Scientist: The target is SFRICE_009552, from Obtectomera.

Target sequence: MSTICGDSIILNGRIQALQKSGPRAFSGPVEKVLKWHKALQDIGVFVFYEIIAKCVSVRPGESCAKNLVIRDDNGPAMQVVYYEIDFMLPELKVPSTVRVIGRMIAGTCRLQAFSVRPATGDDVATLQRRAAVAAHHVARLCKENGVSQ

Starting minibinder sequence: MSSSEEAFIKKGERRIDMVEQFLEAISSSDDDDDDDLDDDIKRILIERLEKLRNIFIAALDSGKLKNNSSLRARYRRAIAALEALIRRLKRR

Colleague: All structures and binding effects here are computed predictions, not experimental measurements.

Scientist: What does Arg14Val do in the binder's first helix?

Colleague: Arg14 forms a salt bridge with target Glu62 and rests against target Tyr83 and Ile85. With valine, computed binding is about level, so the starting design remains the template, the best so far and the base for new mutations. Val14 loses the salt bridge but keeps the packing, and binder Lys11 reaches target Cys64. The salt bridge seems dispensable.

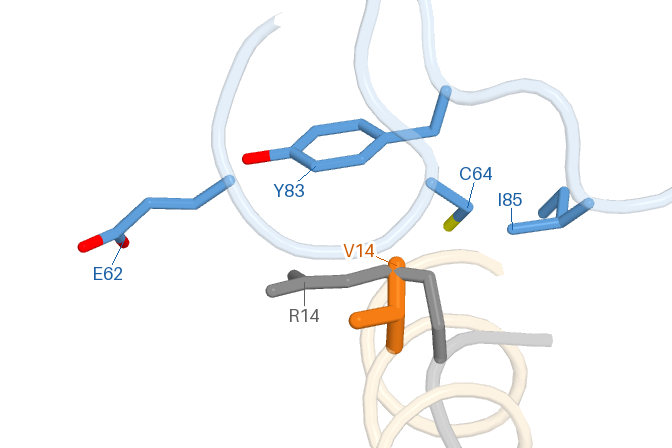
Arg14Val near target Glu62, Cys64, Tyr83 and Ile85, with the old side chain gray, the new one orange and target residues blue. Dashes in these pictures mark polar contacts in a single prediction; the text counts only contacts that most of the models share.

Scientist: And Gln21Lys, farther along that helix?

Colleague: Gln21 hydrogen bonds to target Gln112. The mutant is predicted to bind far worse and has no reliable placement on the target. Lysine adds a positive charge and cannot accept a hydrogen bond as glutamine can; either difference might matter.

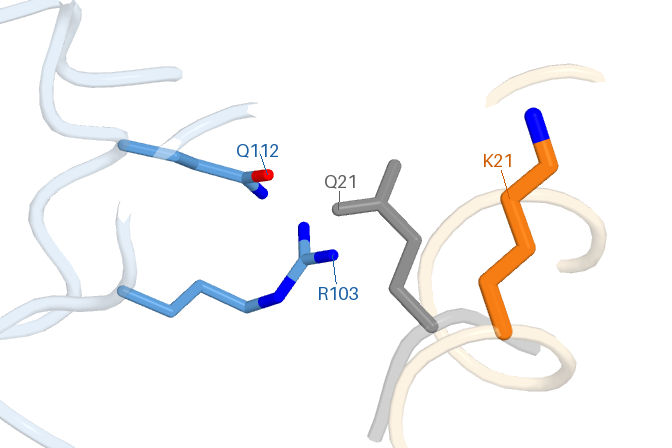
Gln21Lys beside target Arg103 and Gln112.

Scientist: What about Arg15His?

Colleague: Binder Arg15 lies against target Ile85 and hydrogen bonds to its backbone. This design ranks lower. His15 makes no lasting contact, and the binder shifts, its Met18 leaving target Ile85 while its Lys11 meets target Cys64 and Ile85. Histidine probably lacks the necessary reach.

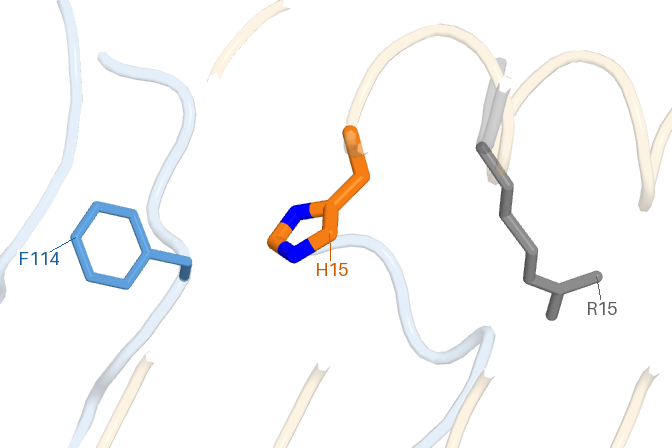
Arg15His near target Phe114, with the old binder laid onto the new pose.

Scientist: In the second helix, how does Leu45Trp fare?

Colleague: Leu45 sits against target Phe48 and Phe114. Computed binding goes down sharply, and no dependable complex emerges. Tryptophan is hydrophobic too, but its double ring may be too bulky for this space.

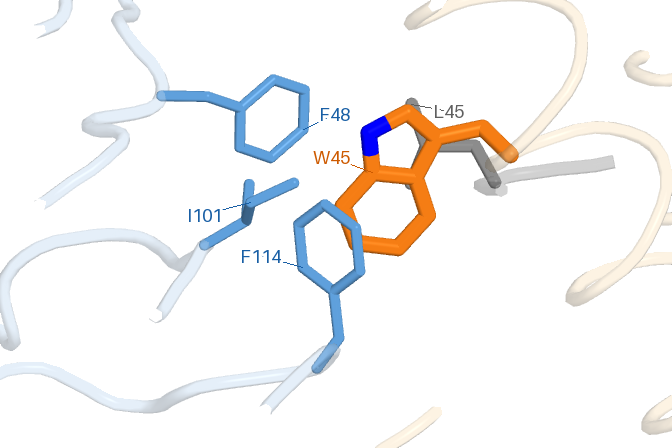
Leu45Trp laid onto the earlier pose, with target Phe48, Ile101 and Phe114.

Scientist: What happens with Ser29Glu, in the loop between those helices?

Colleague: Ser29 touches target Gly22. Predicted binding is essentially unchanged, and the template stays. Glu29 finds no regular partner, which suggests the serine contact contributes little.

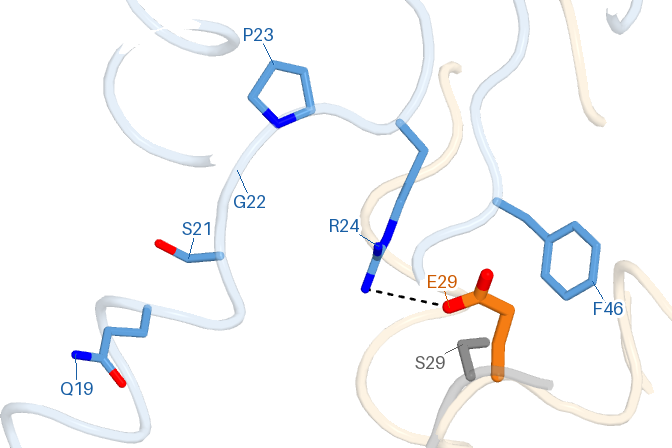
Ser29Glu near target Gln19, Ser21, Gly22, Pro23, Arg24 and Phe46.

Scientist: And Met18Thr/Asp35Val/Leu45Phe together?

Colleague: Met18 contacts target Tyr83 and Ile85, Leu45 meets target Phe48 and Phe114, and Asp35, in the binder's loop, has no consistent partner. The design underperforms badly in silico, with its position unresolved. Lost methionine packing or crowding by the new ring could contribute, but the effects cannot be separated.

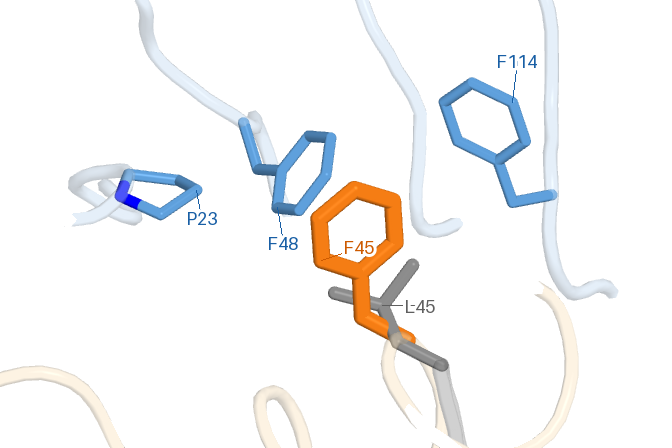
Leu45Phe with target Pro23, Phe48 and Phe114.

Scientist: How about Met18Gly/Ile26Met/Lys51Arg?

Colleague: In the first helix, Met18 leans on target Tyr83 and Ile85, while Ile26 makes no lasting contact. In the second, Lys51 lies against target Asp86 and Phe87. This design is predicted to bind better and becomes the template.

Arg51 keeps that packing and adds a hydrogen bond to the backbone of target Asp86. Gly18 only grazes target Phe46, Phe48 and Arg103, and Met26 stays unengaged. The binder also moves, bringing its Phe8 onto target Ile85 and its Lys11 onto target Cys64 and Tyr83. Binder Arg14 leaves target Tyr83, binder Ala25 leaves target Phe46, and binder Arg15 loses its backbone hydrogen bond to target Ile85. The new arginine may help, but no single mutation can take the credit.

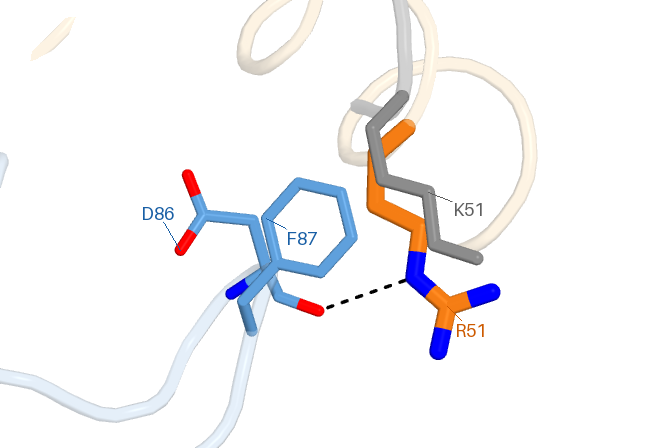
Lys51Arg beside target Asp86 and Phe87.

Scientist: On that template, what does Gln21Tyr/Glu47Ile/Ile55Leu do?

Colleague: Gln21 now rests on target Phe46, while Glu47 and Ile55 in the second helix touch target Phe87 and Asp86, respectively. The design ranks far lower. Its placement is too uncertain for contacts to explain the drop or single out a mutation.

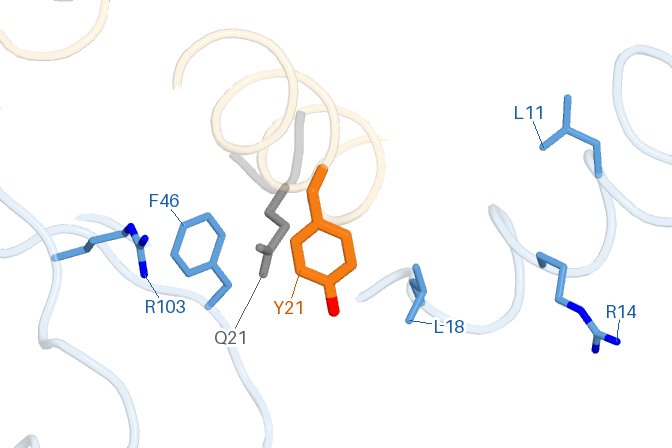
Gln21Tyr with target Leu11, Arg14, Leu18, Phe46 and Arg103.

Scientist: And Arg14Ala?

Colleague: Binder Arg14 only brushes target Gln112 in this template. Computed binding goes down steeply. Ala14 touches target Ser63, and the binder shifts. Its Phe8 and Lys11 lose packing around target Cys64, Tyr83 and Ile85, although other contacts form, including binder Phe22 against target Phe114. Since valine is tolerated in the starting design, some bulk may matter more than charge here, though the templates differ.

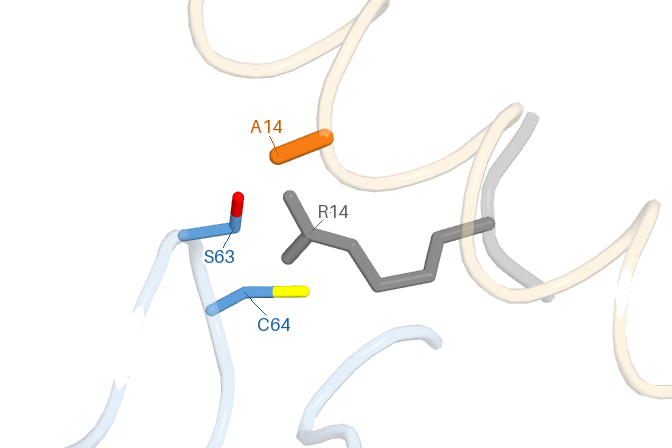
Arg14Ala near target Ser63 and Cys64, with the old binder laid onto the new pose.

Scientist: What comes of Arg48Lys in the second helix?

Colleague: Arg48 nestles against target Asp86, Phe87 and Phe114, forms a salt bridge with that aspartate, and hydrogen bonds to target Tyr82 and the Phe114 backbone. Lysine outperforms it in silico and joins the template. Lys48 keeps all these interactions, and binder Ile44 gains contact with target Ser115. The smaller charged tip may fit more easily, though such similar contacts leave the reason uncertain.

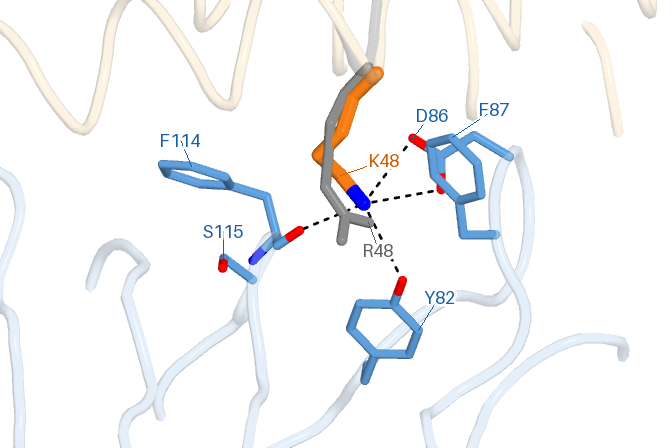
Arg48Lys among target Tyr82, Asp86, Phe87, Phe114 and Ser115.

Scientist: How does Phe8Leu/Glu47Arg/Ile55Glu compare?

Colleague: The original residues touch target Ile85, Phe87 and Asp86, respectively, all in one loop. The combination is predicted to weaken binding greatly and gives no trustworthy bound arrangement. Glu55 might repel target Asp86, but the smaller Leu8 or the charge reversal at binder position 47 could also be responsible.

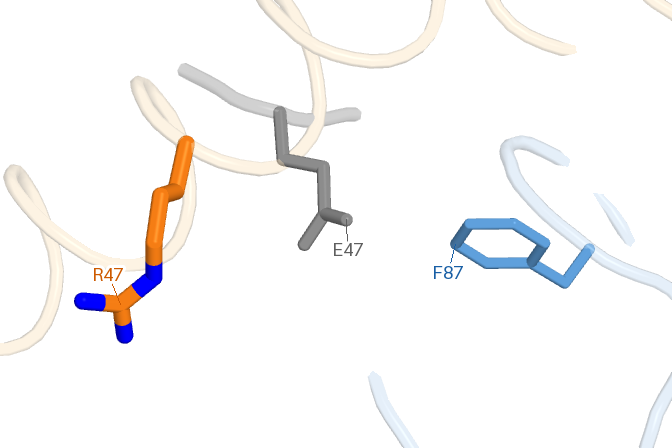
Glu47Arg beside target Phe87.

Scientist: What about Asp30Glu in the binder's loop?

Colleague: Asp30 has no stable target contact in this template. The design ranks about the same and is not carried forward. Glu30 is equally unengaged, so the added length probably has nothing to act on.

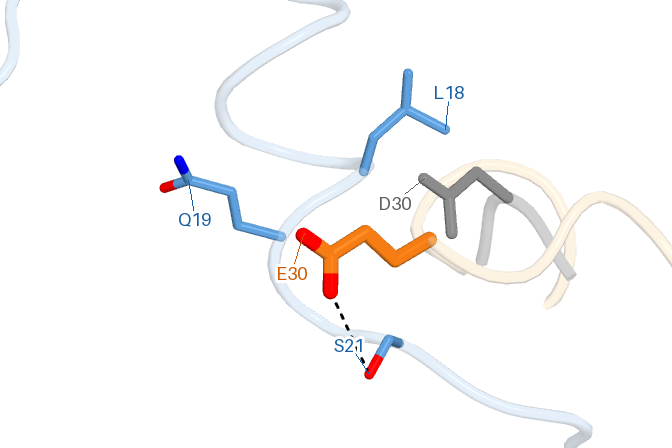
Asp30Glu near target Leu18, Gln19 and Ser21, with the old binder laid onto the new pose.

Scientist: And Arg15Tyr/Ser29Asp/Leu45Tyr?

Colleague: Arg15 now contacts target Ile85 and forms a salt bridge with target Asp86. Ser29 skims target Gly22, and Leu45 rests on target Phe114. This design is predicted to bind far worse, with no settled position. Tyrosine cannot supply the salt bridge and may crowd binder position 45, but neither explanation is isolated.

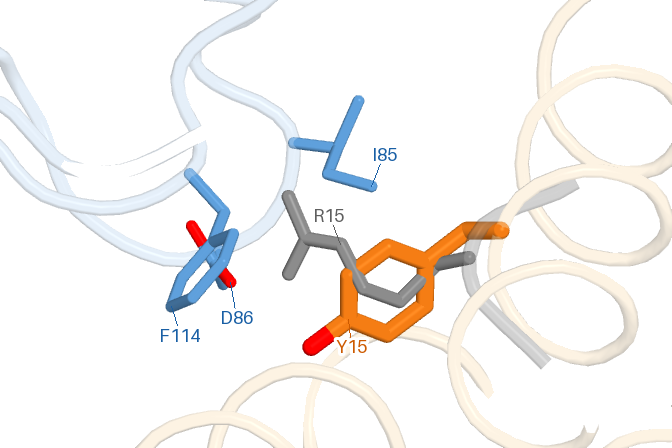
Arg15Tyr laid onto the earlier pose, with target Ile85, Asp86 and Phe114.

Scientist: What does Leu52Ile do?

Colleague: Leu52, in the binder's second helix, sits against target Ile85. Computed binding goes down a long way. Ile52 touches target Ile85 and Asp86, while binder Arg15 loses its packing against target Ile85. Branching nearer the backbone may disturb the local fit, though the contacts hardly explain so large a drop.

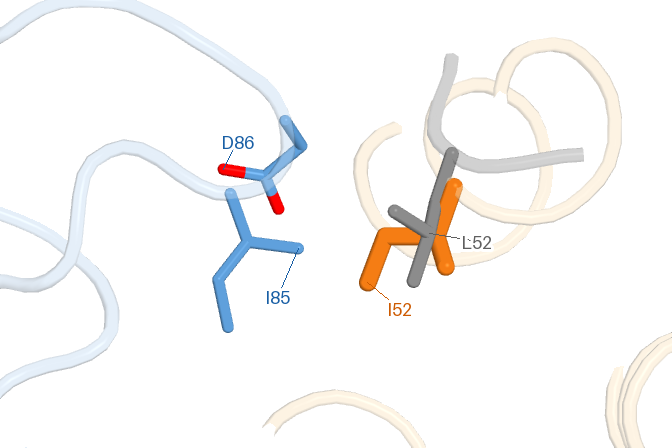
Leu52Ile beside target Ile85 and Asp86.

Scientist: How does Arg15Tyr/Leu37Ile/Leu45Tyr fare?

Colleague: Arg15 engages target Ile85 and Asp86, and Leu45 meets target Phe114. Leu37, early in the second helix, touches Ala25 and Glu50 on the target's strands. The design ranks much lower and cannot be placed reliably. Both designs containing Arg15Tyr/Leu45Tyr fare poorly, which casts suspicion on that pair and leaves Leu37Ile's own effect unknown.

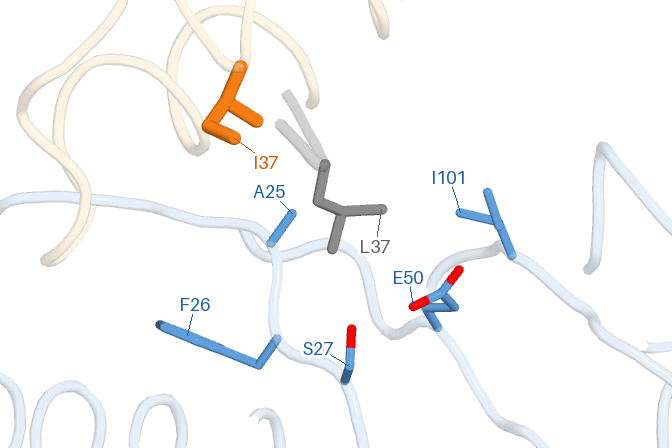
Leu37Ile laid onto the earlier pose, with target Ala25, Phe26, Ser27, Glu50 and Ile101.

Scientist: What about Gly18Met, which restores the starting residue?

Colleague: Gly18 makes only glancing contact with target Phe46. Computed binding goes up, and this design becomes the template. Met18 now lies against target Phe46, Phe48, Arg103 and Phe114, a different patch from the one it meets in the starting design. Its flexible, nonpolar chain probably fills space that glycine leaves among the rings. The earlier combined gain therefore does not seem to require glycine.

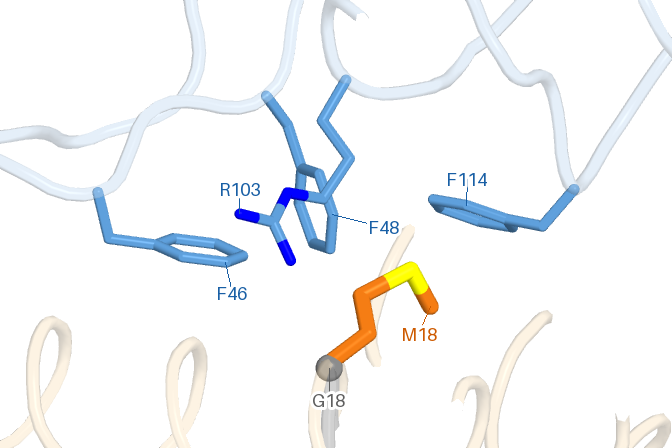
Gly18Met among target Phe46, Phe48, Arg103 and Phe114.

Scientist: And Arg15His on this template?

Colleague: Arg15 still touches target Ile85 and pairs with target Asp86. Histidine underperforms by a wide margin in silico, keeping the packing but losing the salt bridge. The binder shifts and trades contacts: for example, its Asp36 pairs with target Arg24, while its Ile41 leaves target Phe48 and its Ile44 leaves target Ser115. In both templates, the shorter, mostly neutral histidine seems unable to replace arginine's polar interactions.

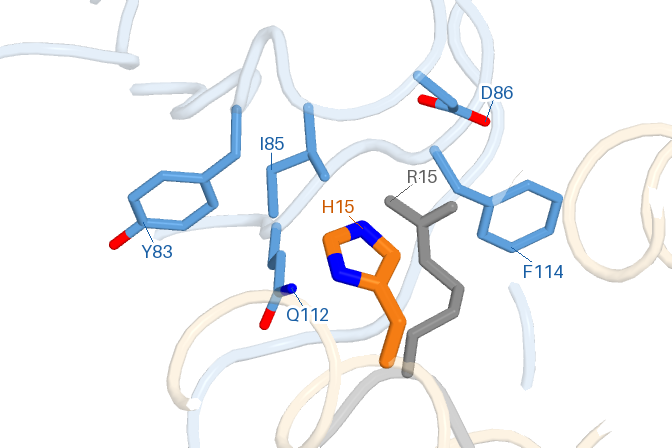
Arg15His with target Tyr83, Ile85, Asp86, Gln112 and Phe114.

Scientist: What happens with Lys11Arg in the first helix?

Colleague: Lys11 lies along target Cys64, Tyr83 and Ile85. Predicted binding holds about steady, so the template keeps lysine. Arg11 retains the packing with target Tyr83 and Ile85 and adds a hydrogen bond to the tyrosine, but loses target Cys64. The gain and loss may cancel.

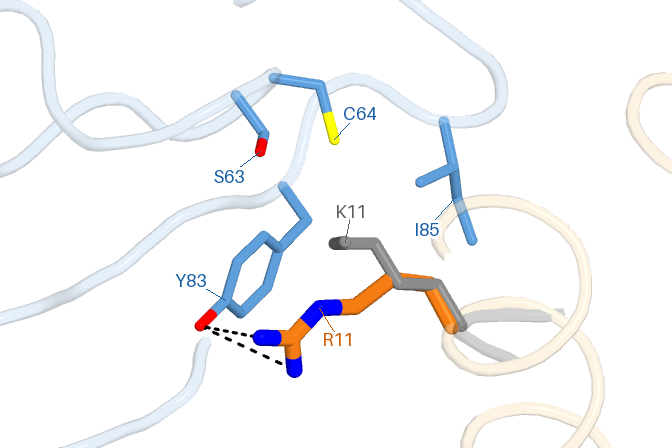
Lys11Arg near target Ser63, Cys64, Tyr83 and Ile85.

Scientist: Which design ranks highest overall?

Colleague: The one differing from the start by Ile26Met/Arg48Lys/Lys51Arg, with Met18 restored. It is predicted to bind far better than the starting design, and its interface is modelled with confidence.

Final sequence: MSSSEEAFIKKGERRIDMVEQFLEAMSSSDDDDDDDLDDDIKRILIEKLERLRNIFIAALDSGKLKNNSSLRARYRRAIAALEALIRRLKRR

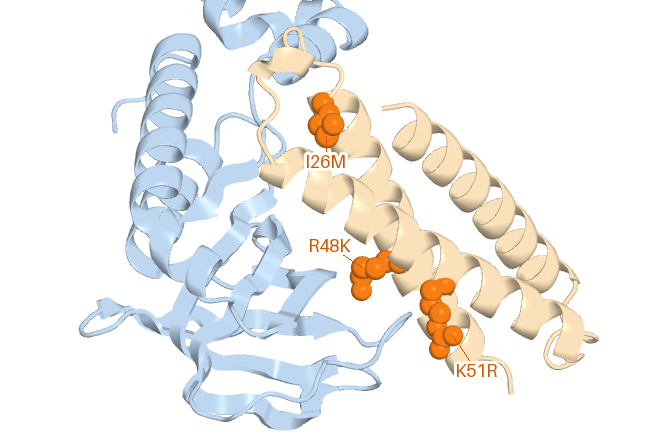
The whole final complex, with the target pale blue, the binder pale orange and side chains that differ from the start as orange spheres.

Scientist: So what does this target want from a binder?

Colleague: The predictions favor two helices covering a hydrophobic patch and a neighboring loop. On the patch, target Phe46, Phe48, Ile101 and Phe114 take nonpolar side chains from binder Met18, Phe22, Ile41, Ile44 and Leu45. Methionine outranks glycine at binder position 18, while the case for Phe22, Ile41 and Ile44 rests on contacts alone.

At the loop, target Ile85 is surrounded by binder Phe8, Leu52 and the long side chains of Lys11 and Arg15. Around target Asp86, the predictions favor long, positive binder residues: arginine at 15, lysine over arginine at 48, and possibly arginine at 51, whose gain comes only in a combination.

They disfavor histidine at binder position 15, alanine at 14, lysine at 21 and isoleucine at 52. Aromatic rings at 45 also look best avoided, although only tryptophan appears there as a lone mutation. Glutamate at binder loop position 29 or 30 makes little difference, so the predicted priority is a close fit along the helices, with nonpolar side chains on the target's aromatic patch and positive charges around its Asp86.